# Antibody design against a Streptomyces griseoluteus sensor histidine kinase

Target, a sensor histidine kinase (possibly a single domain): MTPGDPEHEHTVAGLIDEARRAGQLVVAHLDLPDHNGDTGSTAAPREPLNTEHVYRVVREGLTNARKHAPGALVTVNVRREGSDAVVTVTNPIEGTGSVLPGTGAGLSGLAERMAIVGGVAEHEVVDRGENTHEFRLSARVPLR

Starting antibody Fv: VH: EVKLQESGPSLVKPSQTLSLTCSVTGDSVTRGYWSWIRQFPGNRLEYMGFVNGYGVAIYNPSLKSRISITRDTSKNQYYLDLNSVTTEDTAVYYCANQDMEYWGQGTTVTVSS VL: DIELTQSPATLSVTPGNSVSISCRASQSIPSETYKQPLFWYQQKSHESPRLLIKYTSTLVSGIPSRFSGSGSGTDFTLSINSVETEDLAVYFCQQEDELLLTFGGGTKLEIK

Computed backbone of the complex, before any changes:
Amino acid sequence: MTPGDPEHEHTVAGLIDEARRAGQLVVAHLDLPDHNGDTGSTAAPREPLNTEHVYRVVREGLTNARKHAPGALVTVNVRREGSDAVVTVTNPIEGTGSVLPGTGAGLSGLAERMAIVGGVAEHEVVDRGENTHEFRLSARVPLR
Amino acid sequence: EVKLQESGPSLVKPSQTLSLTCSVTGDSVTRGYWSWIRQFPGNRLEYMGFVNGYGVAIYNPSLKSRISITRDTSKNQYYLDLNSVTTEDTAVYYCANQDMEYWGQGTTVTVSS
Amino acid sequence: DIELTQSPATLSVTPGNSVSISCRASQSIPSETYKQPLFWYQQKSHESPRLLIKYTSTLVSGIPSRFSGSGSGTDFTLSINSVETEDLAVYFCQQEDELLLTFGGGTKLEIK
């Protein structure tokens, strides 16, 4: 057991590994290139991305899913759009539990923190039909 | 150190259910993912699926109608049930932890009349 | 789903020489923040598989440094520099996609 591997410390990949090691079902689609869609040459200079805000959104989404939908499959999507990342964290929810119980204080704090850094974070319950619902945390955050 | 050990019958008749146990020490089946893998004669490996700490399982689609993977947290064990076996299910069966760093030694199961 | 094709199926080598084993994915393996979940295993006769390389190129602790991994996109390579007689084994690549794992067909390394 090596959950503290330095290469995964404070990274989105590390969050996903940690969640899976805890038993959380996570599917992750991480599309954050280490450079801006270049020629594929390894000689090109590259500027590191700031993934701190992506990390915080994913962490909050995974934590929320563990609390309110334990055992449910969580889907994490991260894609780059220009100088921003678009992040979604979704999990199914059962019928009458479609409204996030409790205060939502963690999600409200996340929304405020993202607004301060020039991003946005929102959450919603999406009706998927057939008495199925989905909780979706969505964010657009700077990579700079 | 995590250790895994398979146990169960070595011979199963066609149409019966193959049932195997994996005993885990050094870690808890209440967390992580716990896998079954099989190796056919001729070396081909097939991932069968896993069960997680909440008792939820994900299966290889090719087996989905015949396979069940469950766990018993009080015994720290997890199980493979494969229904309606044929001679094509003859293989060495392994259990393994989530990151595939620790494997059992494997148990040979022959399906034969 | 993603299929893995290994080549060659069998490889014979004189000790001291170097070899490379290829693993080709049927489509690009999704990355998790710059690392593709592509793994390499060694299996000696009558043993369970042993993990050698994680995430394309990360050597597992305790594995000799003559083993290395590289690749990107759909093409991945396991390299063994200065092969030793103890390296007689079958080598497998493996990928993870949607929580399910797929193995390559294996490459048998024979020592001459």
């Amino acid at each position: 057991m090596t959950p503290g591997d330095p290469e995964h410390e404070h990274t989105v990949a590390g969050l996903i590994d940690e969640a899976r090691r805890a038993g959380q079902l996570v599917v992750a689609h991480l599309d954050l290139p280490d450079h801006n869609g270049d020629t594929g040459s390894t000689a090109a200079p590259r500027e590191p991305l700031n993934t701190e805000h992506v990390y915080r959104v994913v962490r909050e989404g995974l934590t929320n899913a563990r609390k309110h939908a334990p055992g449910a499959l969580v889907t994490v999507n991260v894609r780059r759009e220009g100088s921003d990342a678009v992040v979604t964290v979704t999990n199914p929810i059962e019928g009458t539990g479609s409204v996030l119980p409790g205060t939502g204080a963690g999600l409200s704090g996340l929304a405020e923190r993202m607004a301060i850094v020039g991003g946005v974070a929102e959450h919603e319950v999406v009706d998927r039909g057939e008495n199925t619902h989905e909780f979706r945390l969505s964010a657009r955050v700077p990579l700079r | 150190e995590v250790k895994l050990q398979e146990s169960g019958p070595s011979l199963v008749k066609p149409s019966q259910t193959l049932s195997l146990t994996c005993s885990v020490t050094g870690d808890s089946v209440t967390r992580g993912y716990w896998s079954w893998i099989r190796q056919f004669p001729g070396n081909r490996l097939e991932y069968m699926g896993f069960v997680n700490g909440y008792g939820v399982a994900i299966y290889n689609p090719s087996l989905k109608s015949r396979i069940s993977i469950t766990r018993d947290t009080s015994k720290n064990q997890y199980y493979l049930d494969l229904n309606s076996v044929t001679t094509e299910d003859t293989a060495v069966y392994y259990c393994a932890n989530q990151d595939m760093e620790y494997w059992g030694q494997g148990t040979t199961v022959t399906v034969s009349s | 789903d993603i299929e893995l094709t290994q080549s060659p199926a069998t490889l014979s080598v004189t000790p001291g020489n170097s070899v490379s084993i290829s693993c080709r994915a049927s489509q690009s393996i999704p990355s998790e923040t710059y690392k593709q979940p592509l793994f390499w295993y060694q299996q000696k006769s009558h043993e369970s598989p042993r993990l050698l390389i994680k995430y394309t190129s990360t050597l597992v602790s305790g594995i000799p440094s003559r083993f290395s991994g590289s690749g990107s996109g759909t093409d991945f390579t396991l390299s063994i520099n200065s092969v030793e007689t103890e390296d007689l084994a079958v080598y497998f690549c493996q990928q993870e996609d949607e929580l399910l794992l797929t193995f390559g067909g294996g490459t048998k390394l024979e020592i001459k």

The site covers a target helix bearing D17, R20, R21 and A22, the G23–L25 loop, the following strand, and neighbouring R66 and G71. Antibody residues are marked heavy or light and numbered sequentially along each chain; unmarked residues belong to the target. All structures and binding effects here are computed, with none measured. Each design is built on, and compared with, the best so far: the incumbent.

## 1. Heavy G32->E + heavy D99->G + light E98->S + light L99->I

Predicted affinity falls sharply with these four swaps, and the complex cannot be modelled reliably. In the starting design, heavy G32 (CDR-H1) and heavy D99 (CDR-H3) hold R21 through a backbone hydrogen bond and a salt bridge. In CDR-L3, light E98 hydrogen-bonds to H29 and light L99 rests against V27. Glycine cannot keep the salt bridge, but this design cannot single out any one swap as the cause.

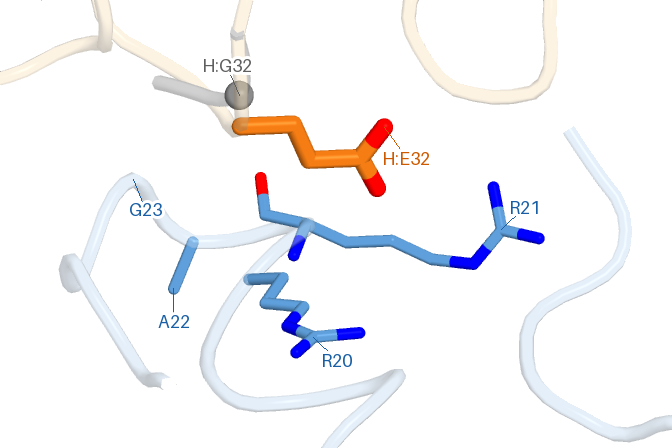
Heavy G32->E overlaid on the earlier pose near R20–G23, with the old side chain gray, the new one orange and target residues blue. Throughout, dashed lines are the polar contacts of just the one model drawn; some don't hold up in repeat predictions, and the text doesn't count them.

## 2. Heavy G53->K

This CDR-H2 swap is expected to hurt badly. Heavy G53 only grazes G23, and with lysine no dependable pose emerges. A glycine so near the target loop may leave no room for a long, charged side chain, or may permit a turn that lysine resists.

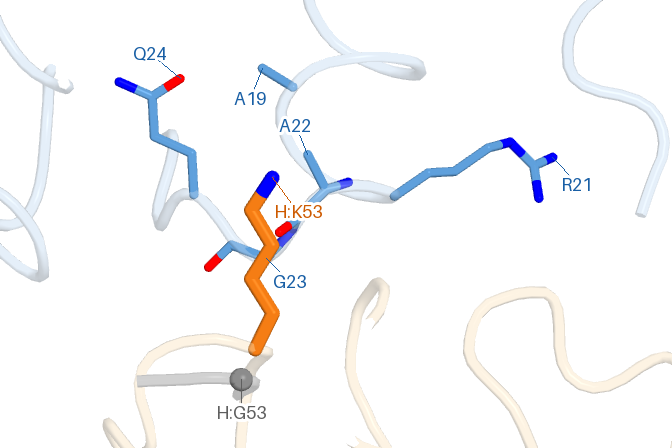
Heavy G53->K overlaid on the earlier pose beside A19 and R21–Q24.

## 3. Heavy Y33->N

Asparagine here brings a steep fall in predicted affinity. Heavy Y33, in CDR-H1, lies against R20, G23, Q24 and L25 and hydrogen-bonds to the backbone of Q24 and V26. The variant's placement is uncertain. Asparagine can form hydrogen bonds, but probably lacks the reach and broad surface to replace the ring.

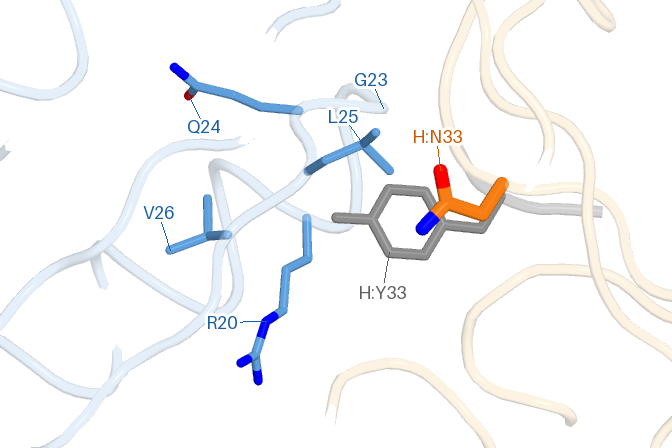
Heavy Y33->N with R20 and G23–V26.

## 4. Heavy V29->T

Predicted affinity rises, and this design becomes the incumbent. Neither valine nor threonine at this CDR-H1 position touches the target consistently, so direct contacts do not explain the gain. The pose does shift, perhaps because trading a methyl for a hydroxyl changes how the loop settles.

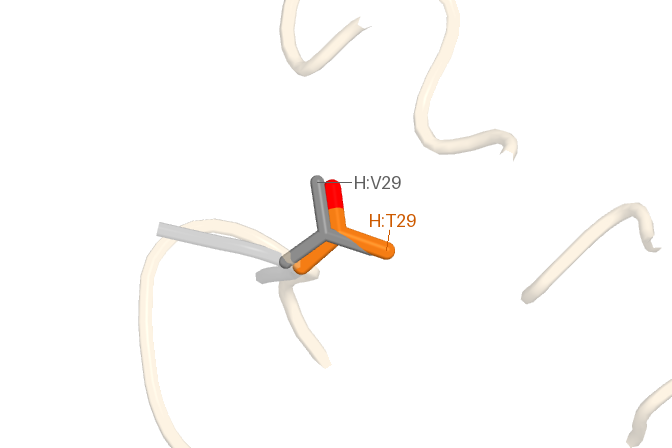
Heavy V29->T, with no target residue close enough to be drawn.

## 5. Light L99->M

The swap is expected to hurt considerably. In the incumbent, light L99 sits against L25 and V27, whereas the methionine variant has no trustworthy pose. Both side chains are hydrophobic, which suggests that this patch favors leucine's branched shape over a longer, more flexible chain.

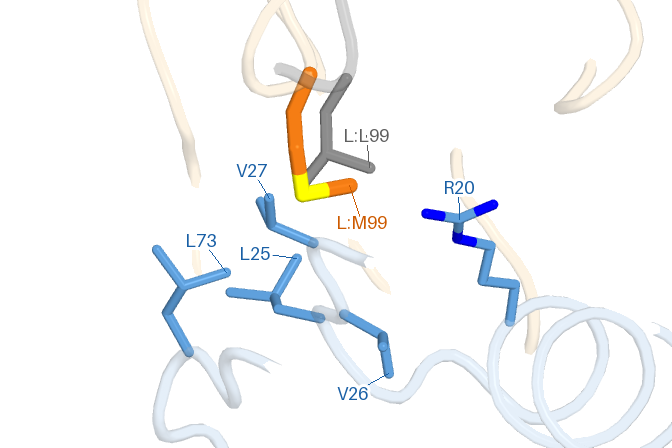
Light L99->M near R20, L25–V27 and L73.

## 6. Heavy Y54->T

Predicted affinity falls a long way. Heavy Y54, in CDR-H2, covers G23 and G71, while threonine only brushes G71. Heavy R31 also loses its contact with A22, and heavy Q98 its hydrogen bond to the R20 backbone. Glycines leave backbone exposed for a flat ring to lie on, and threonine is probably too small to span the two.

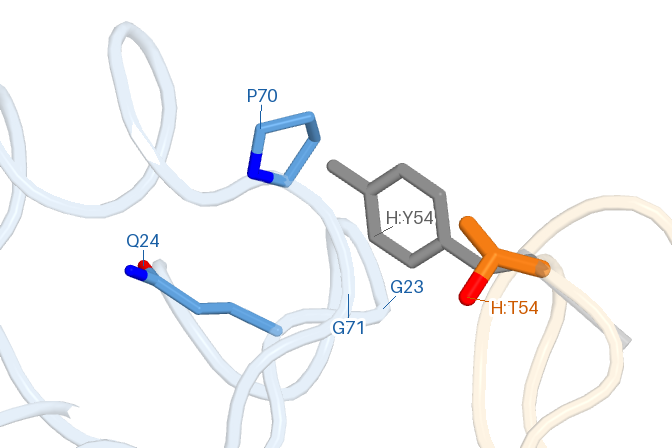
Heavy Y54->T with G23, Q24, P70 and G71.

## 7. Heavy G32->E

Alone, this swap from design 1 is also expected to hurt severely. The incumbent's backbone hydrogen bond from heavy G32 to R21 gives way to a complex too uncertain to interpret. Glutamate might seem a natural partner for the nearby arginines, but the close backbone approach may leave no space for it.

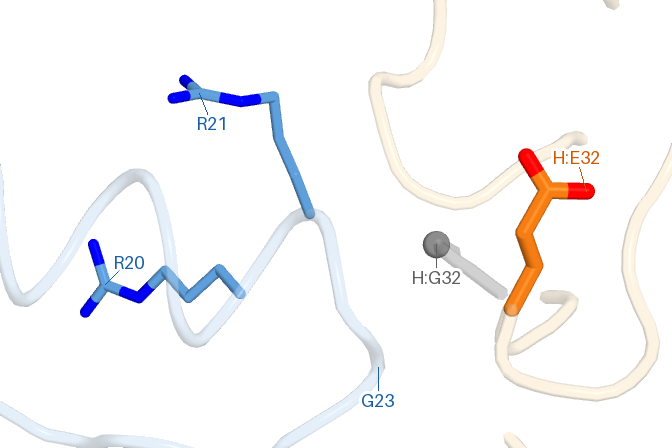
Heavy G32->E beside R20, R21 and G23.

## 8. Heavy G32->L

With leucine, predicted affinity again falls steeply. No reliable pose remains to show whether the R21 hydrogen bond survives. Since acidic and hydrophobic replacements fare alike, glycine's small size or backbone freedom is the likely requirement.

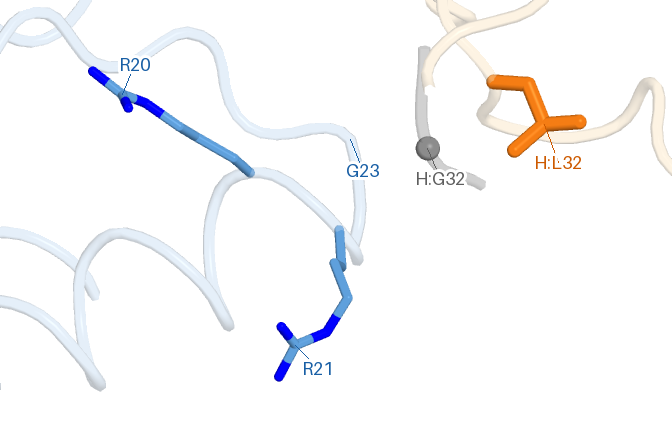
Heavy G32->L beside R20, R21 and G23.

## 9. Light Y34->E

A large fall in predicted affinity follows this CDR-L1 swap. Light Y34 leans on the target's D34 in the incumbent, and the variant cannot be placed with confidence. Glutamate removes the aromatic surface and could bring a negative charge next to another; either might account for the loss.

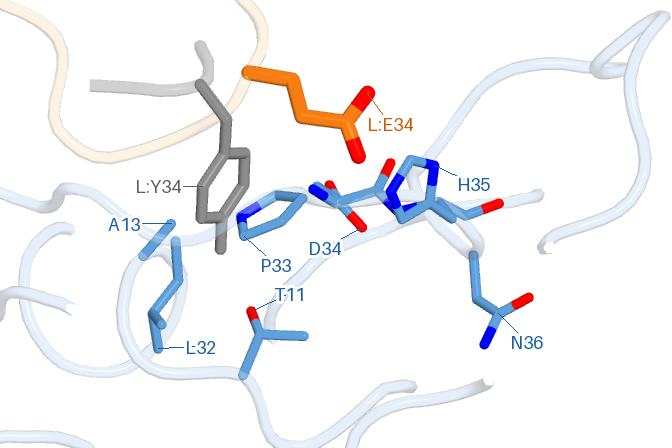
Light Y34->E overlaid on the earlier pose near T11, A13 and L32–N36.

## 10. Light Y55->D

This swap is expected to help, and it joins heavy V29->T in the incumbent. Light Y55, in CDR-L2, has only a glancing contact with D17, and aspartate has no persistent partner on the target. The contacts leave the improvement unexplained.

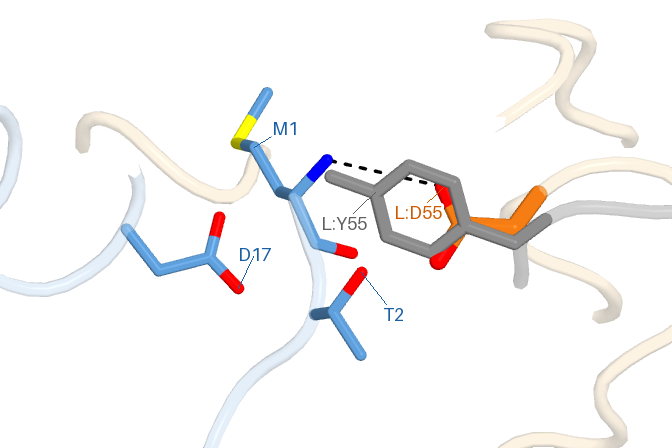
Light Y55->D near M1, T2 and D17.

## 11. Light E32->L

Predicted affinity holds about level, so the incumbent stays. Light E32, in CDR-L1, began in a salt bridge with R20 but by now only skims L30. Leucine settles against A28 instead. Elsewhere, heavy D99 regains its salt bridge with R21, while heavy Q98 stops lying against R20. These changes may offset one another, and the position does not appear to need a charge in this pose.

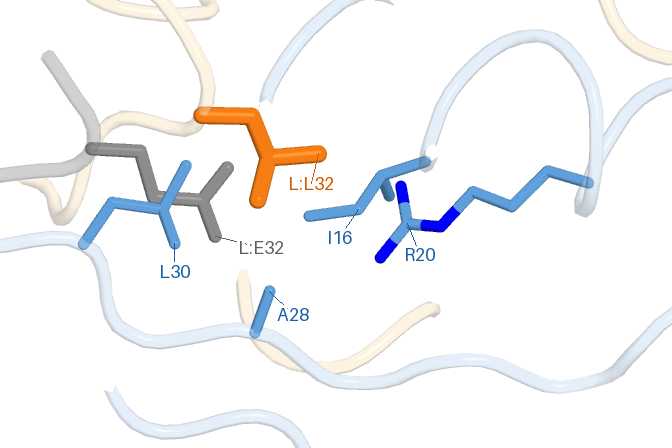
Light E32->L near I16, R20, A28 and L30, with the old binder laid onto the new pose.

## 12. Heavy R31->K + heavy N52->S + heavy Y54->F + heavy V56->T

Together these swaps are expected to help, and all four enter the incumbent. Heavy R31 rested on A22, whereas lysine only grazes R21, A22 and G23. Heavy S52 keeps asparagine's hydrogen bond to the G23 backbone but gives up its contact with L25, which heavy I58 now touches.

Heavy F54 keeps G23 and G71, loses P70, and adds A22, Q24 and R66. Heavy T56 retains valine's contacts with L25 and G71 and adds a hydrogen bond to the G71 backbone. Heavy Q98 no longer lies against R20. The wider ring contact and extra hydrogen bond are plausible contributors, but no swap is tested alone. Read with design 6, this suggests that the ring at heavy 54 matters more than its hydroxyl.

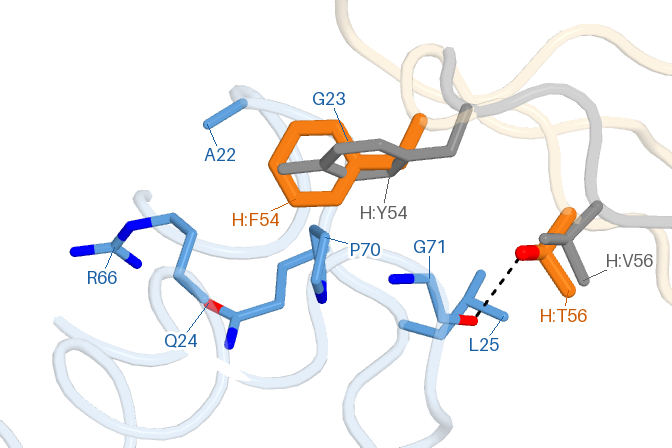
Heavy Y54->F + heavy V56->T with A22–L25, R66, P70 and G71.

## 13. Heavy Y33->S

Serine is expected to hurt greatly. The tyrosine spans R20 and G23–L25 and hydrogen-bonds to the Q24 backbone, whereas serine keeps no lasting contact. The pose shifts, heavy S52 loses its bond to G23, and heavy F54 leaves A22 and R66. As asparagine also fares poorly, the large ring likely anchors this region and helps position CDR-H2.

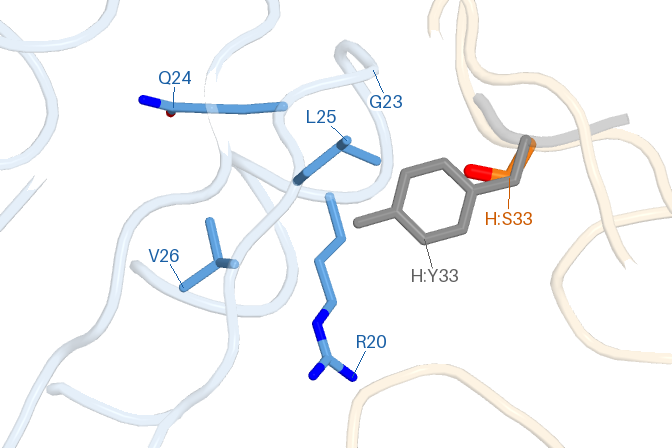
Heavy Y33->S with R20 and G23–V26.

## 14. Heavy Y33->W + heavy S52->Y + heavy G53->T + heavy T56->S

Predicted affinity falls heavily, and the incumbent is kept. The swaps alter the tyrosine against R20 and G23–L25, the glycine near G23, and the residues bonded to the G23 and G71 backbones. No credible pose results. Three swaps add bulk around one target loop, so crowding is plausible, though none can be blamed individually.

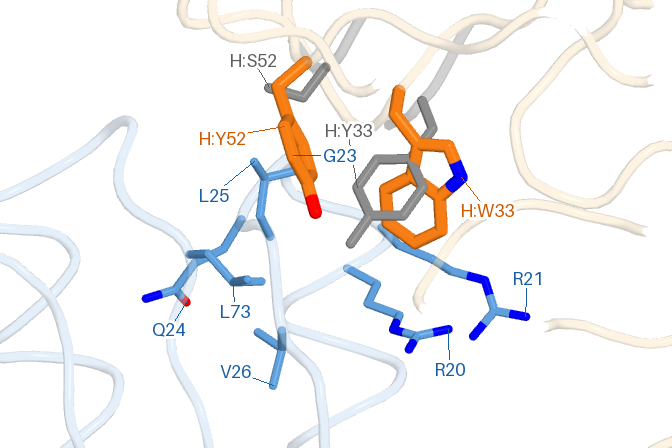
Heavy Y33->W + heavy S52->Y overlaid on the earlier pose near R20, R21, G23–V26 and L73.

## The best design

Design 12 is the best overall, carrying heavy V29->T + heavy R31->K + heavy N52->S + heavy Y54->F + heavy V56->T + light Y55->D. Its predicted affinity is far above the starting design's, and its interface is modelled with moderate confidence.

Its sequence: VH: EVKLQESGPSLVKPSQTLSLTCSVTGDSTTKGYWSWIRQFPGNRLEYMGFVSGFGTAIYNPSLKSRISITRDTSKNQYYLDLNSVTTEDTAVYYCANQDMEYWGQGTTVTVSS VL: DIELTQSPATLSVTPGNSVSISCRASQSIPSETYKQPLFWYQQKSHESPRLLIKDTSTLVSGIPSRFSGSGSGTDFTLSINSVETEDLAVYFCQQEDELLLTFGGGTKLEIK

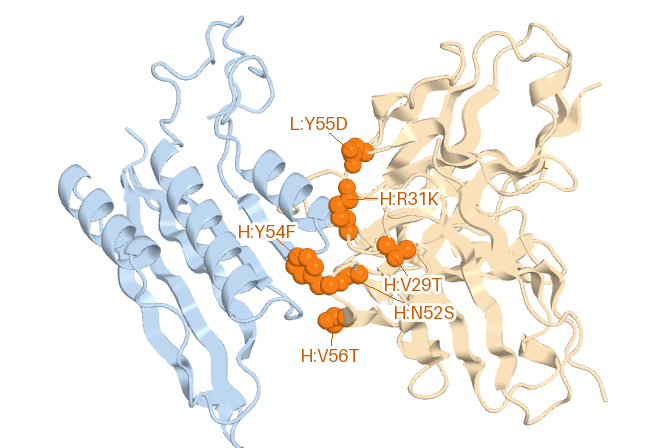
The whole final complex, with the target pale blue, the binder pale orange and side chains that differ from the start as orange spheres.

## What this target wants

The predictions favor aromatic rings around the G23–L25 loop, with tyrosine at heavy 33 and phenylalanine or tyrosine at heavy 54. They favor glycine at heavy 32 and 53, where the binder comes close to the target backbone. Small hydroxyl side chains at heavy 52 and 56 bond to the G23 and G71 backbones, although they are supported only as part of a combination.

Light L99 suits the hydrophobic L25–V27 patch, with heavy F50 and heavy I58 also covering L25. Light Y34 is worth keeping: in the best model it lies against A13, I16, R20 and L30 and hydrogen-bonds to R20. Complementary charges complete that model, pairing heavy D99 with R21, light E96 with R20 and light K35 with D17, though none is tested singly. Heavy T29 and light D55 are favored without any steady target contact.

The predictions argue against small polar replacements at heavy 33 or 54, long side chains at heavy 32 or 53, glutamate at light 34 and methionine at light 99.